The target is a kinase from Microbacteriaceae, possibly a single domain of it: MATFAVVVNGAPASGKTTLSRILRAELDLPLVAKDAVKEALVEAVGAPLPTRDLGGLSQDVVWRVVGMIDGPVLVESFWGTGRDEEFFARGLKVAGVTSGVEIWCEAPLEVLRERFTTRPRHAVHDDANRMPEWEASARTARPISGFPVIRVDTTGPVDTAQLAAELRTMIPTPPDGQQHSA

The starting binder is a nanobody, with both chains numbered sequentially as shown: QWQLVESGGGLVQAGGSLRLSCTASGRISSGNPFGWYRQTAGNEREWVAYIFGEGGTNYADSVKGRFTISRDNAKNTVYLQMNSLKPEDTAVYYCAAAKEHYFSYNSPDSMDSWGQGTPVTVSS

Folding the sequences together gives this model.
Amino acid sequence: MATFAVVVNGAPASGKTTLSRILRAELDLPLVAKDAVKEALVEAVGAPLPTRDLGGLSQDVVWRVVGMIDGPVLVESFWGTGRDEEFFARGLKVAGVTSGVEIWCEAPLEVLRERFTTRPRHAVHDDANRMPEWEASARTARPISGFPVIRVDTTGPVDTAQLAAELRTMIPTPPDGQQHSA
Amino acid sequence: QWQLVESGGGLVQAGGSLRLSCTASGRISSGNPFGWYRQTAGNEREWVAYIFGEGGTNYADSVKGRFTISRDNAKNTVYLQMNSLKPEDTAVYYCAAAKEHYFSYNSPDSMDSWGQGTPVTVSS
């Protein structure tokens, strides 16, 4: 099996960041998250950077880092419908990802809007000035990868132990070369 | 909405085997979850096995190691291989499917399409 990705996708404020961090711990897999990369770049530079250029650069870094990982990986970002399909497909090629599953985090638009306007975020994301762009994207967003899709309703609690157990049946296990531990 | 048709049920001695088939009226893919359920008289329908994605399978504890679910998308068919059958496996077996995988629960409410059932009787 070539490199396998668990793609955690959803509109901003859909709960994908929280879910991806829980799944990282439960699956014991590396997580490459676009917003974490974006925040790290700004912190390293110590000066304002243009938000749109930084978003594109951060996504490129995500795929390049995924390409350095052997074995299954969690990748978390938002890929907008009608905008990012070609970029996603190119990213898979750069990373060498040939199979995967997409976790699509969803909630009613009104719930997403409330979360987006009230959530604490690093200032680099500039949420207040991006509200019109967010609204347009959130309204039309859908799964992007072409992989099998698991839709996850994040309006209420998610049984993450059960979700992780299902994902384990799909994720390639390390081969017999992992015989040193159970 | 698919029509699902089960076959392969019947009478078998304890310790024996059966293979159930479930053929869908349209094309199926790894993005379509399928499950097998069973029901005995006077009881609620219970989940048996589930398949989603490329080889993502799961089983009820009572059948693990004895039953195997599989899919042949080219034939629009899902199978349940039932080995080492026991009298308590006696039930009407139903195939179920959905167009999309909504993560929730091993609940019949998550499925869009159901077959009419195929009876399995395991005699001692």

Every structure here is computed rather than measured, and every outcome comes from comparing predicted interfaces.

## Candidate 1

Does the G55R/N58Y variant bind the target more tightly than the starting design?

Prediction: No, binding is much weaker. In the starting binder, Gly55 grazes target Thr169, and Asn58 has no consistent partner. With both replaced by large side chains, the binder cannot be placed reliably, and either change could be responsible. The starting design remains the current lead.

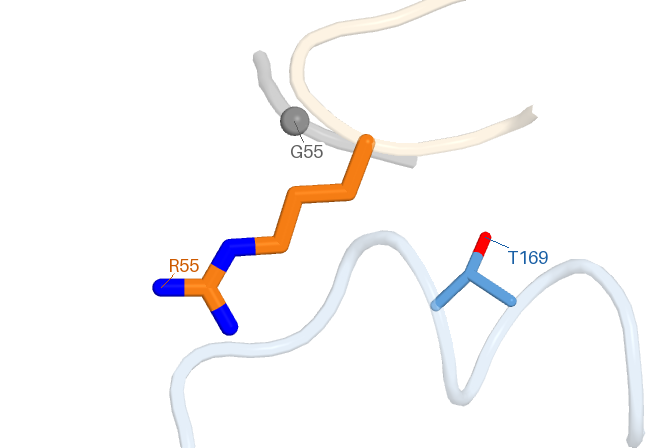
G55R is shown beside target Thr169, with the old side chain in gray, the new one in orange and target residues in blue. Each close-up shows one of several predicted models, with close polar atoms joined by dashes; the text counts only contacts that most of the models share.

## Candidate 2

Does T57M damage the interface between binder and target?

Prediction: No, binding likely holds at about the same level. Binder Thr57 only brushes target Thr169, and the longer, more hydrophobic methionine does no more. The change is not kept.

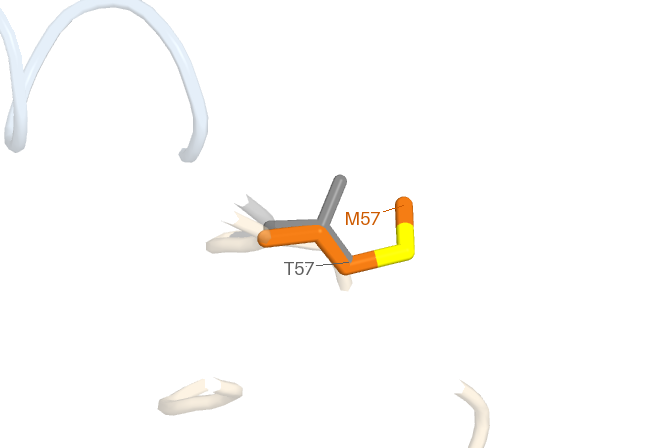
T57M is shown, with no target residue close enough to draw.

## Candidate 3

Is N58Y alone worth synthesizing if the goal is tighter binding?

Prediction: No, it probably binds far worse. Binder Asn58 has no steady contact to lose, yet tyrosine leaves the binding mode uncertain. The contacts do not explain why, but in this background N58Y is enough to cause a large loss without G55R.

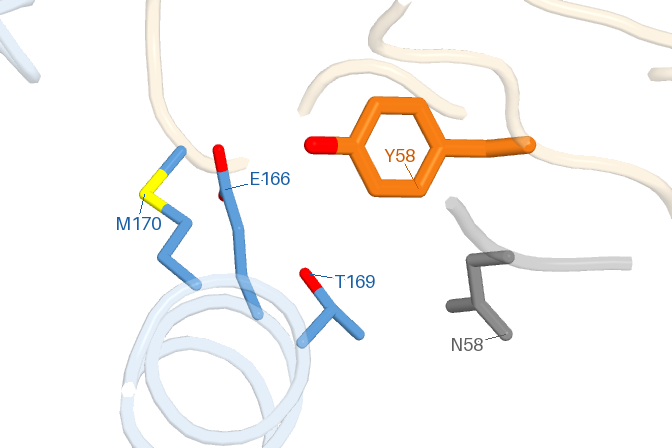
N58Y is shown with target Glu166, Thr169 and Met170.

## Candidate 4

Does the S104G variant bind more tightly than the current lead?

Prediction: No, binding is essentially unchanged. Neither serine nor glycine at this spot in the binder's CDR3 loop engages the target consistently. Neighboring Phe103 gains a contact with target Val152, to no evident benefit, so the current lead stands.

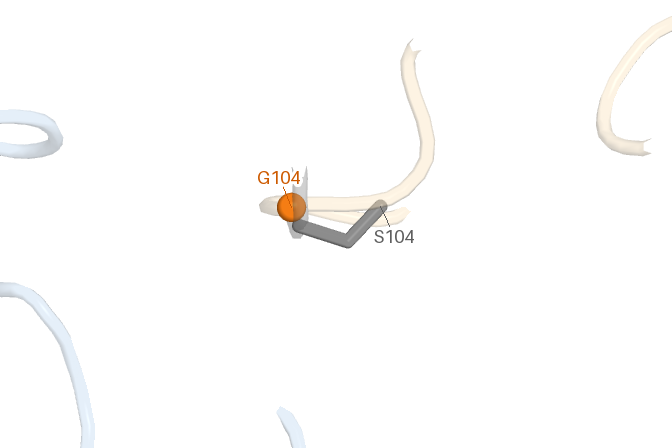
S104G is shown, with no target residue within drawing range.

## Candidate 5

Would G56A/N58Y harm the interface?

Prediction: Yes, binding likely suffers greatly. Binder Gly56, in the CDR2 loop, lightly touches target Thr169 and Met170, whereas the variant has no dependable placement. Adding alanine does not rescue N58Y here, and its own effect cannot be read from this pair.

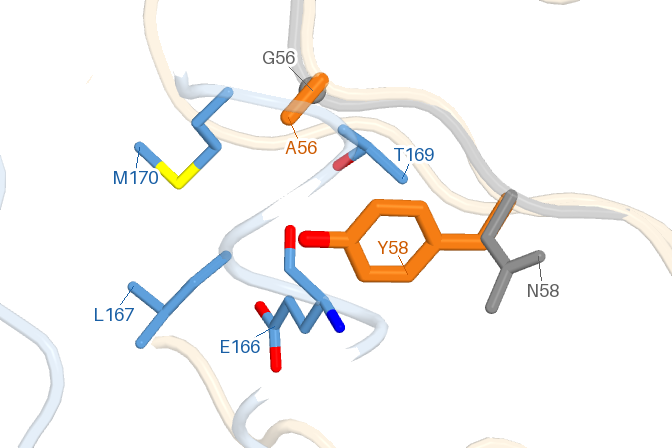
G56A/N58Y is laid onto the earlier design's pose, with target Glu166, Leu167, Thr169 and Met170.

## Candidate 6

For tighter binding, is F52N/H101Y worth making?

Prediction: No, it probably binds much more weakly. Binder Phe52 rests on a hydrophobic patch formed by target Pro148, Val149, Ile150 and Met170. Binder His101 lies against target Ile150, hydrogen-bonds to Glu166 and pairs backbone to backbone with Arg151. The variant's position is unresolved. Asparagine may be too small and polar for the patch, and tyrosine may fit poorly in the histidine's place.

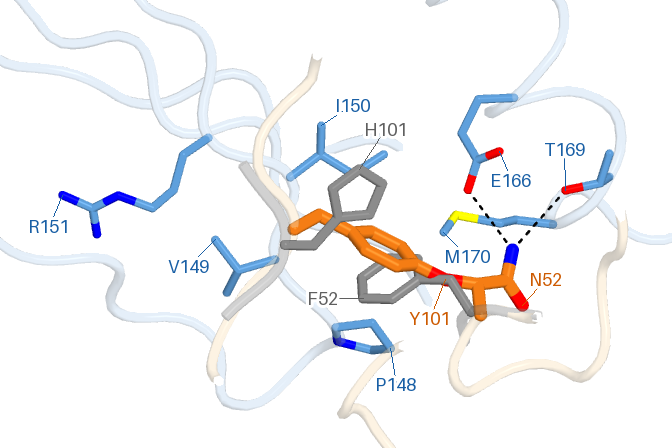
F52N/H101Y is shown with target Pro148 through Arg151, Glu166, Thr169 and Met170.

## Candidate 7

Does F103G/S104R tighten the binder's hold on the target?

Prediction: No, binding is weaker. Binder Phe103 makes a backbone hydrogen bond with target Arg151 and nestles among Val158, Asp159, Gln162 and Leu163. No reliable arrangement emerges for the variant. Losing the ring and loosening the backbone is a plausible cause, though the added arginine may contribute.

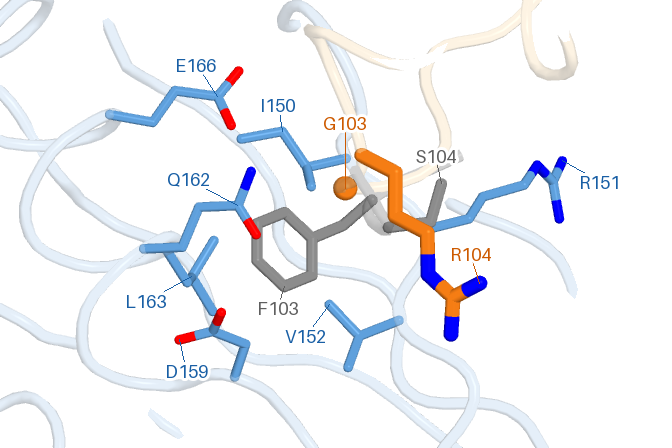
F103G/S104R is shown with target residues including Arg151, Asp159, Gln162 and Leu163.

## Candidate 8

Does G56A/S104G damage the interface?

Prediction: No, it likely benefits binding. Where binder Gly56 only skimmed the target helix, Ala56 sits against Glu166 and hydrogen-bonds through its backbone to Thr169. Binder Tyr50 and Phe103 also gain packing against target Glu166, while His101 loses that packing but keeps its hydrogen bond.

Binder Gly104 has no steady contact, and S104G alone looks neutral. That points to alanine's methyl group, although the two changes may cooperate. Both are carried forward in the current lead.

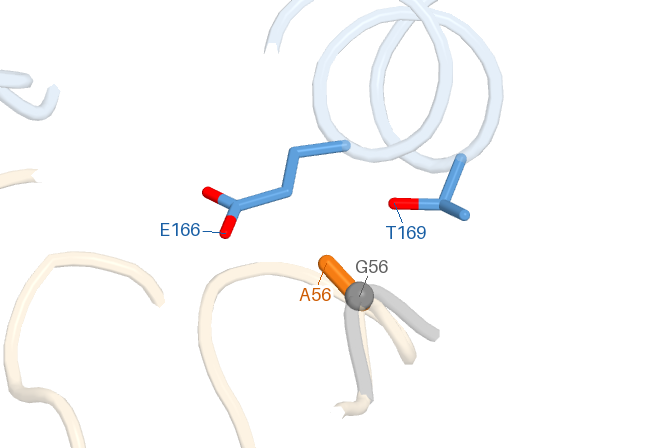
G56A is shown with target Glu166 and Thr169, the old binder laid onto the new pose.

## Candidate 9

Is F52M/H101Q worth synthesizing to strengthen binding?

Prediction: No, it probably binds far worse. Methionine is still hydrophobic and glutamine can still hydrogen-bond, yet the modelled complex is no longer trustworthy. Shape may matter, since flexible chains replace the flat rings of binder Phe52, on the target's hydrophobic patch, and binder His101, beside target Ile150. Neither change can be blamed alone.

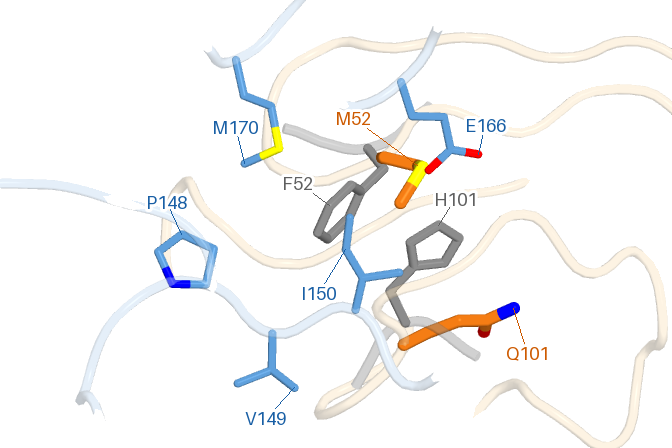
F52M/H101Q is laid onto the earlier design's pose, with target Pro148, Val149, Ile150, Glu166 and Met170.

## Candidate 10

Does the Y50N/F52P variant bind more tightly than the current lead?

Prediction: No, binding is much weaker. Binder Tyr50 leans on target Glu166 and hydrogen-bonds to it, while binder Phe52 covers the hydrophobic patch. Without these two rings, no clear binding mode appears. Lost contact area could explain this, as could proline distorting CDR2.

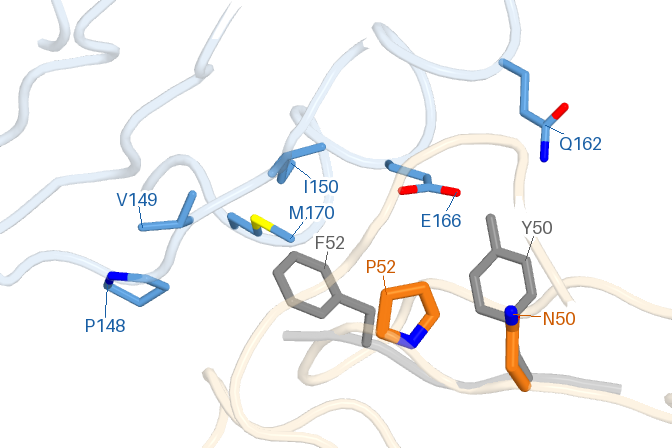
Y50N/F52P is shown with target Pro148, Val149, Ile150, Gln162, Glu166 and Met170.

## Candidate 11

Would N58Y/N106Y hurt the interface?

Prediction: No, binding likely improves. Binder Asn58 just reaches target Gln162, whereas Tyr58 lies against it and hydrogen-bonds to Glu166. Binder position 106, previously without a steady partner, now grazes target Gln162. Elsewhere, binder Tyr50 gives up target Glu166, binder His101 regains its packing there, and binder Ala56 loses its bond to target Thr169.

N58Y fares poorly in the earlier candidates, so its effect seems to depend on its surroundings, perhaps binder Gly104, Tyr106 or both. Both changes join the current lead.

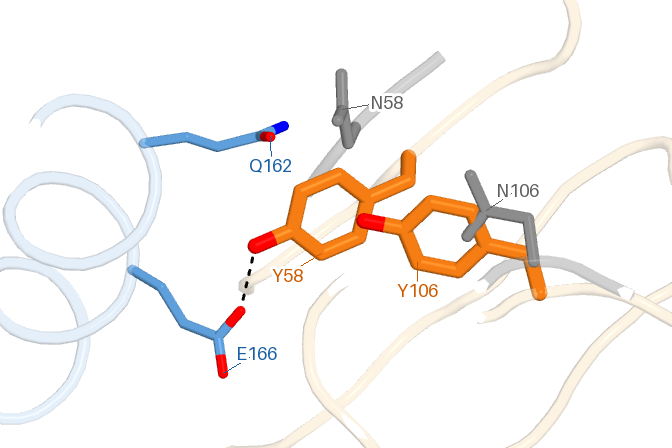
N58Y/N106Y is shown with target Gln162 and Glu166.

## Candidate 12

If tighter binding is the aim, is F52K/F103L worth making?

Prediction: No, it probably binds much worse. In the current lead, Phe52 covers target Ile150 and Met170, and binder Phe103 fits among target Ile150, Gln162, Leu163 and Glu166. The variant cannot be positioned with confidence. Lysine's charge is likely unwelcome on a nonpolar patch, and leucine may fill less space than the ring it replaces.

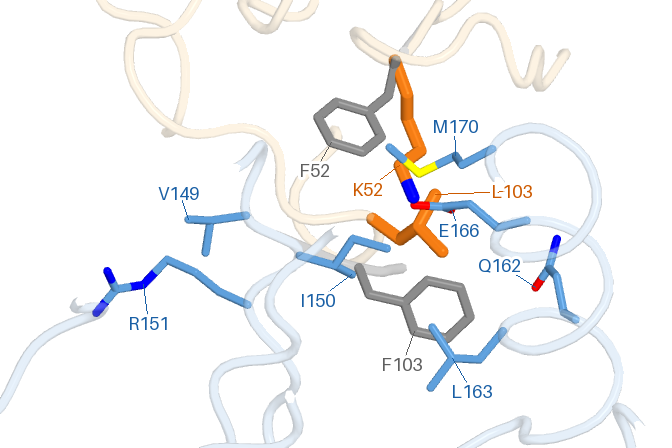
F52K/F103L is laid onto the earlier design's pose, with target residues including Ile150, Leu163, Glu166 and Met170.

## Candidate 13

Does G55R make the current lead bind more tightly?

Prediction: Yes, it binds more tightly. Binder Gly55 hardly meets target Thr169, but Arg55 lies along that residue and hydrogen-bonds to its backbone. A long hydrogen-bond donor plausibly suits the end of a helix, where backbone carbonyls are often free. Binder Tyr106 also gains a hydrogen bond to target Gln162.

The change is kept. It is also part of the first candidate, a reminder that a poor pair does not condemn both members.

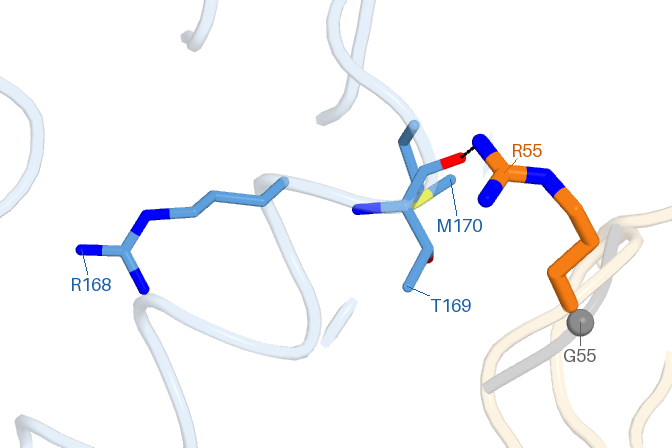
G55R is shown with target Arg168, Thr169 and Met170.

## Candidate 14

Does Y102P damage the interface?

Prediction: Yes, binding likely suffers badly. Binder Tyr102 rests against target Arg151, and the proline variant has no convincing placement. Besides removing the aromatic surface, proline may bend the stretch where binder His101 and Phe103 pair with the target's backbone.

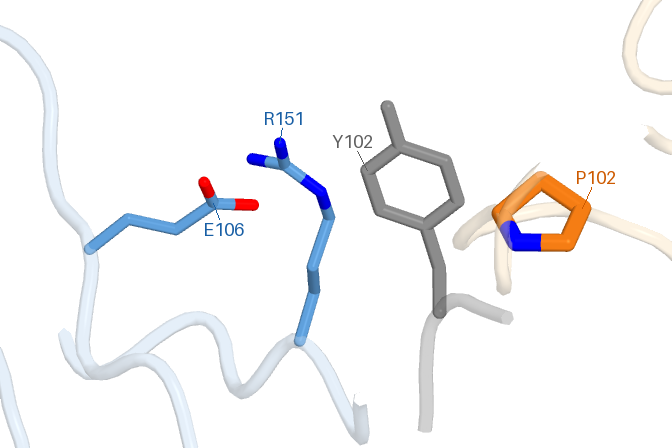
Y102P is laid onto the earlier design's pose, with target Glu106 and Arg151.

## Candidate 15

Is A56Y/F103R worth synthesizing for a tighter complex?

Prediction: No, it probably binds far worse. Binder Ala56 sits close against target Glu166, where tyrosine may be too bulky. F103R would bring a charge into a site lined partly by target Ile150 and Leu163. The variant's geometry is too uncertain to separate these explanations.

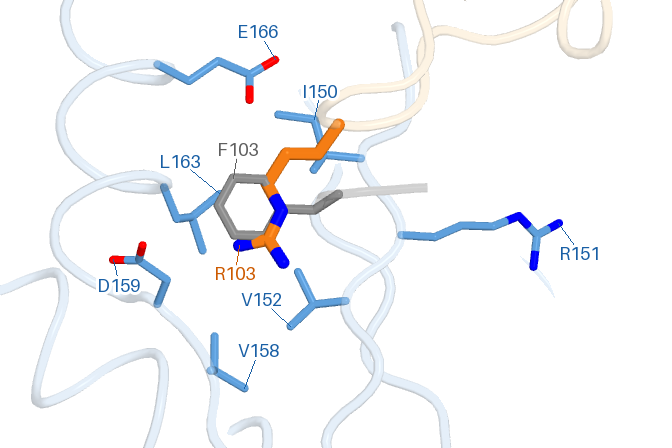
F103R is shown with target residues including Ile150, Asp159, Leu163 and Glu166.

## Candidate 16

Does the Y58F/F103L variant bind more tightly than the current lead?

Prediction: No, binding is weaker. Binder Leu103 keeps the backbone bond to target Arg151 and most of the phenylalanine's neighbors. Binder Phe58, lacking a hydroxyl, touches target Glu166 and Thr169 but loses the hydrogen bond to Glu166.

Binder Arg55 and Ala56 also let go of the target helix. New hydrogen bonds from binder Gly104 and Tyr106 to target Glu166 apparently do not compensate. Either change may drive the loss.

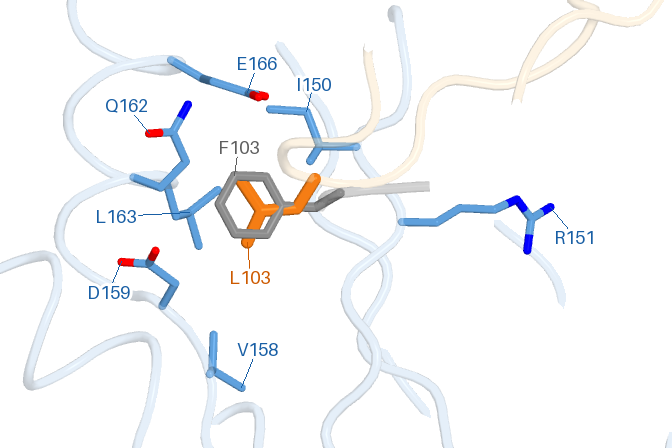
F103L is shown with target residues including Ile150, Arg151, Gln162, Leu163 and Glu166.

## Candidate 17

Would H101W harm the interface?

Prediction: Yes, binding likely drops sharply. Binder His101 fits between target Ile150 and Glu166 and hydrogen-bonds to the latter. Tryptophan alone is enough to leave the binding mode undefined, which suggests that the site needs a compact polar ring.

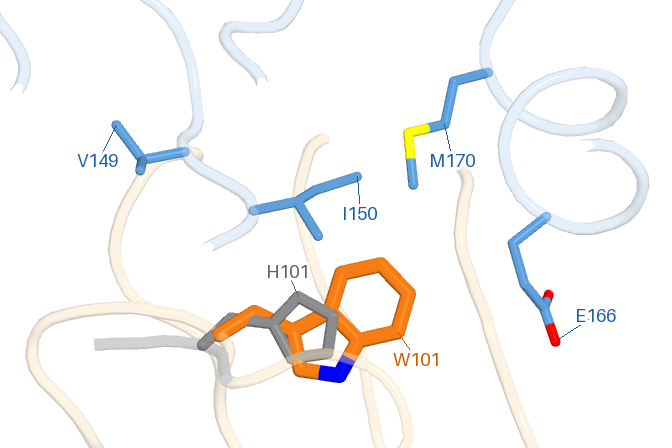
H101W is shown with target Val149, Ile150, Glu166 and Met170.

## Candidate 18

Is E100T/Y105H worth making if the goal is tighter binding?

Prediction: No, it probably binds much worse. Binder Glu100 forms a salt bridge with target Arg151, and binder Tyr105 hydrogen-bonds to target Asp153. The variant sits differently on the target, and neither new residue keeps a steady contact. Threonine lacks the charge and histidine has less reach, so either could be the cause.

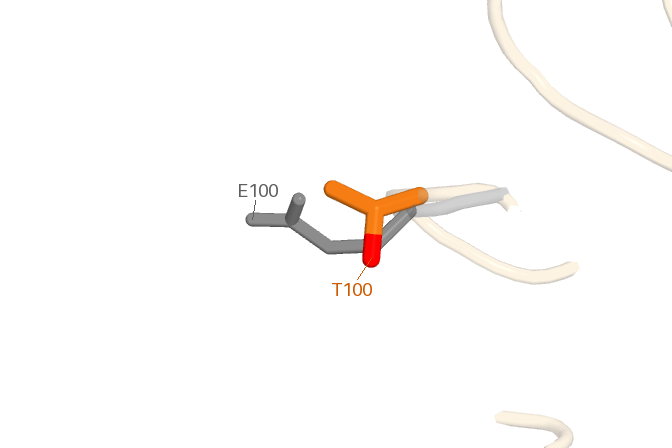
E100T is shown with the old binder laid onto the new pose and no target residue near enough to draw.

## The resulting design

The best design overall is candidate 13, which carries G55R/G56A/N58Y/S104G/N106Y and is predicted to bind far better than the start, with a confidently modelled interface.

Its sequence is: QWQLVESGGGLVQAGGSLRLSCTASGRISSGNPFGWYRQTAGNEREWVAYIFGERATYYADSVKGRFTISRDNAKNTVYLQMNSLKPEDTAVYYCAAAKEHYFGYYSPDSMDSWGQGTPVTVSS

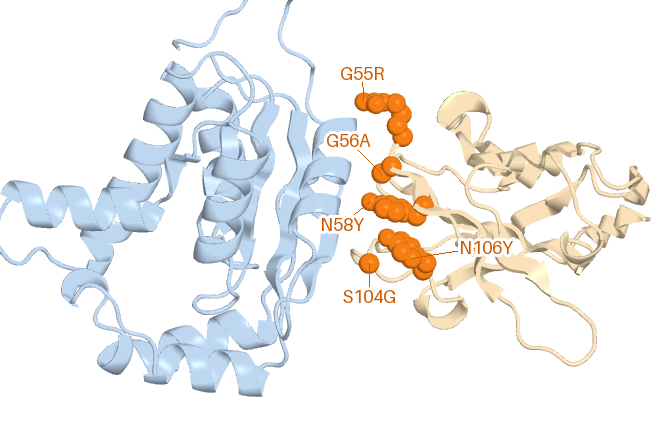
The whole final complex is shown with the target in pale blue, the binder in pale orange and the side chains that differ from the start as orange spheres.

## What this target wants

The predictions favor a CDR3 that runs along the target strand at Arg151. Binder His101 and Phe103 pair with that residue's backbone, Glu100 offers it an opposite charge, and Tyr102 gives it an aromatic face. Binder position 101 appears to need a compact ring that can hydrogen-bond to target Glu166, and position 103 a large hydrophobic group against target Ile150 and Leu163. Binder Tyr105 and Tyr106 add hydrogen bonds to target Asp153 and Gln162, respectively.

In CDR2, they favor phenylalanine at 52 over target Pro148, Ile150 and Met170. The target helix is best met by arginine at binder position 55 reaching Thr169, a small side chain at 56 against Glu166, and tyrosine at 58 spanning Gln162 and Glu166. That tyrosine is favored only in designs that also carry Ala56, Gly104 and Tyr106.

The predictions disfavor tryptophan at binder position 101 and proline at 102. On the less direct evidence of paired changes, they also argue against replacing the rings at 52 and 103, especially with polar or charged groups, and against giving up the salt bridge from Glu100.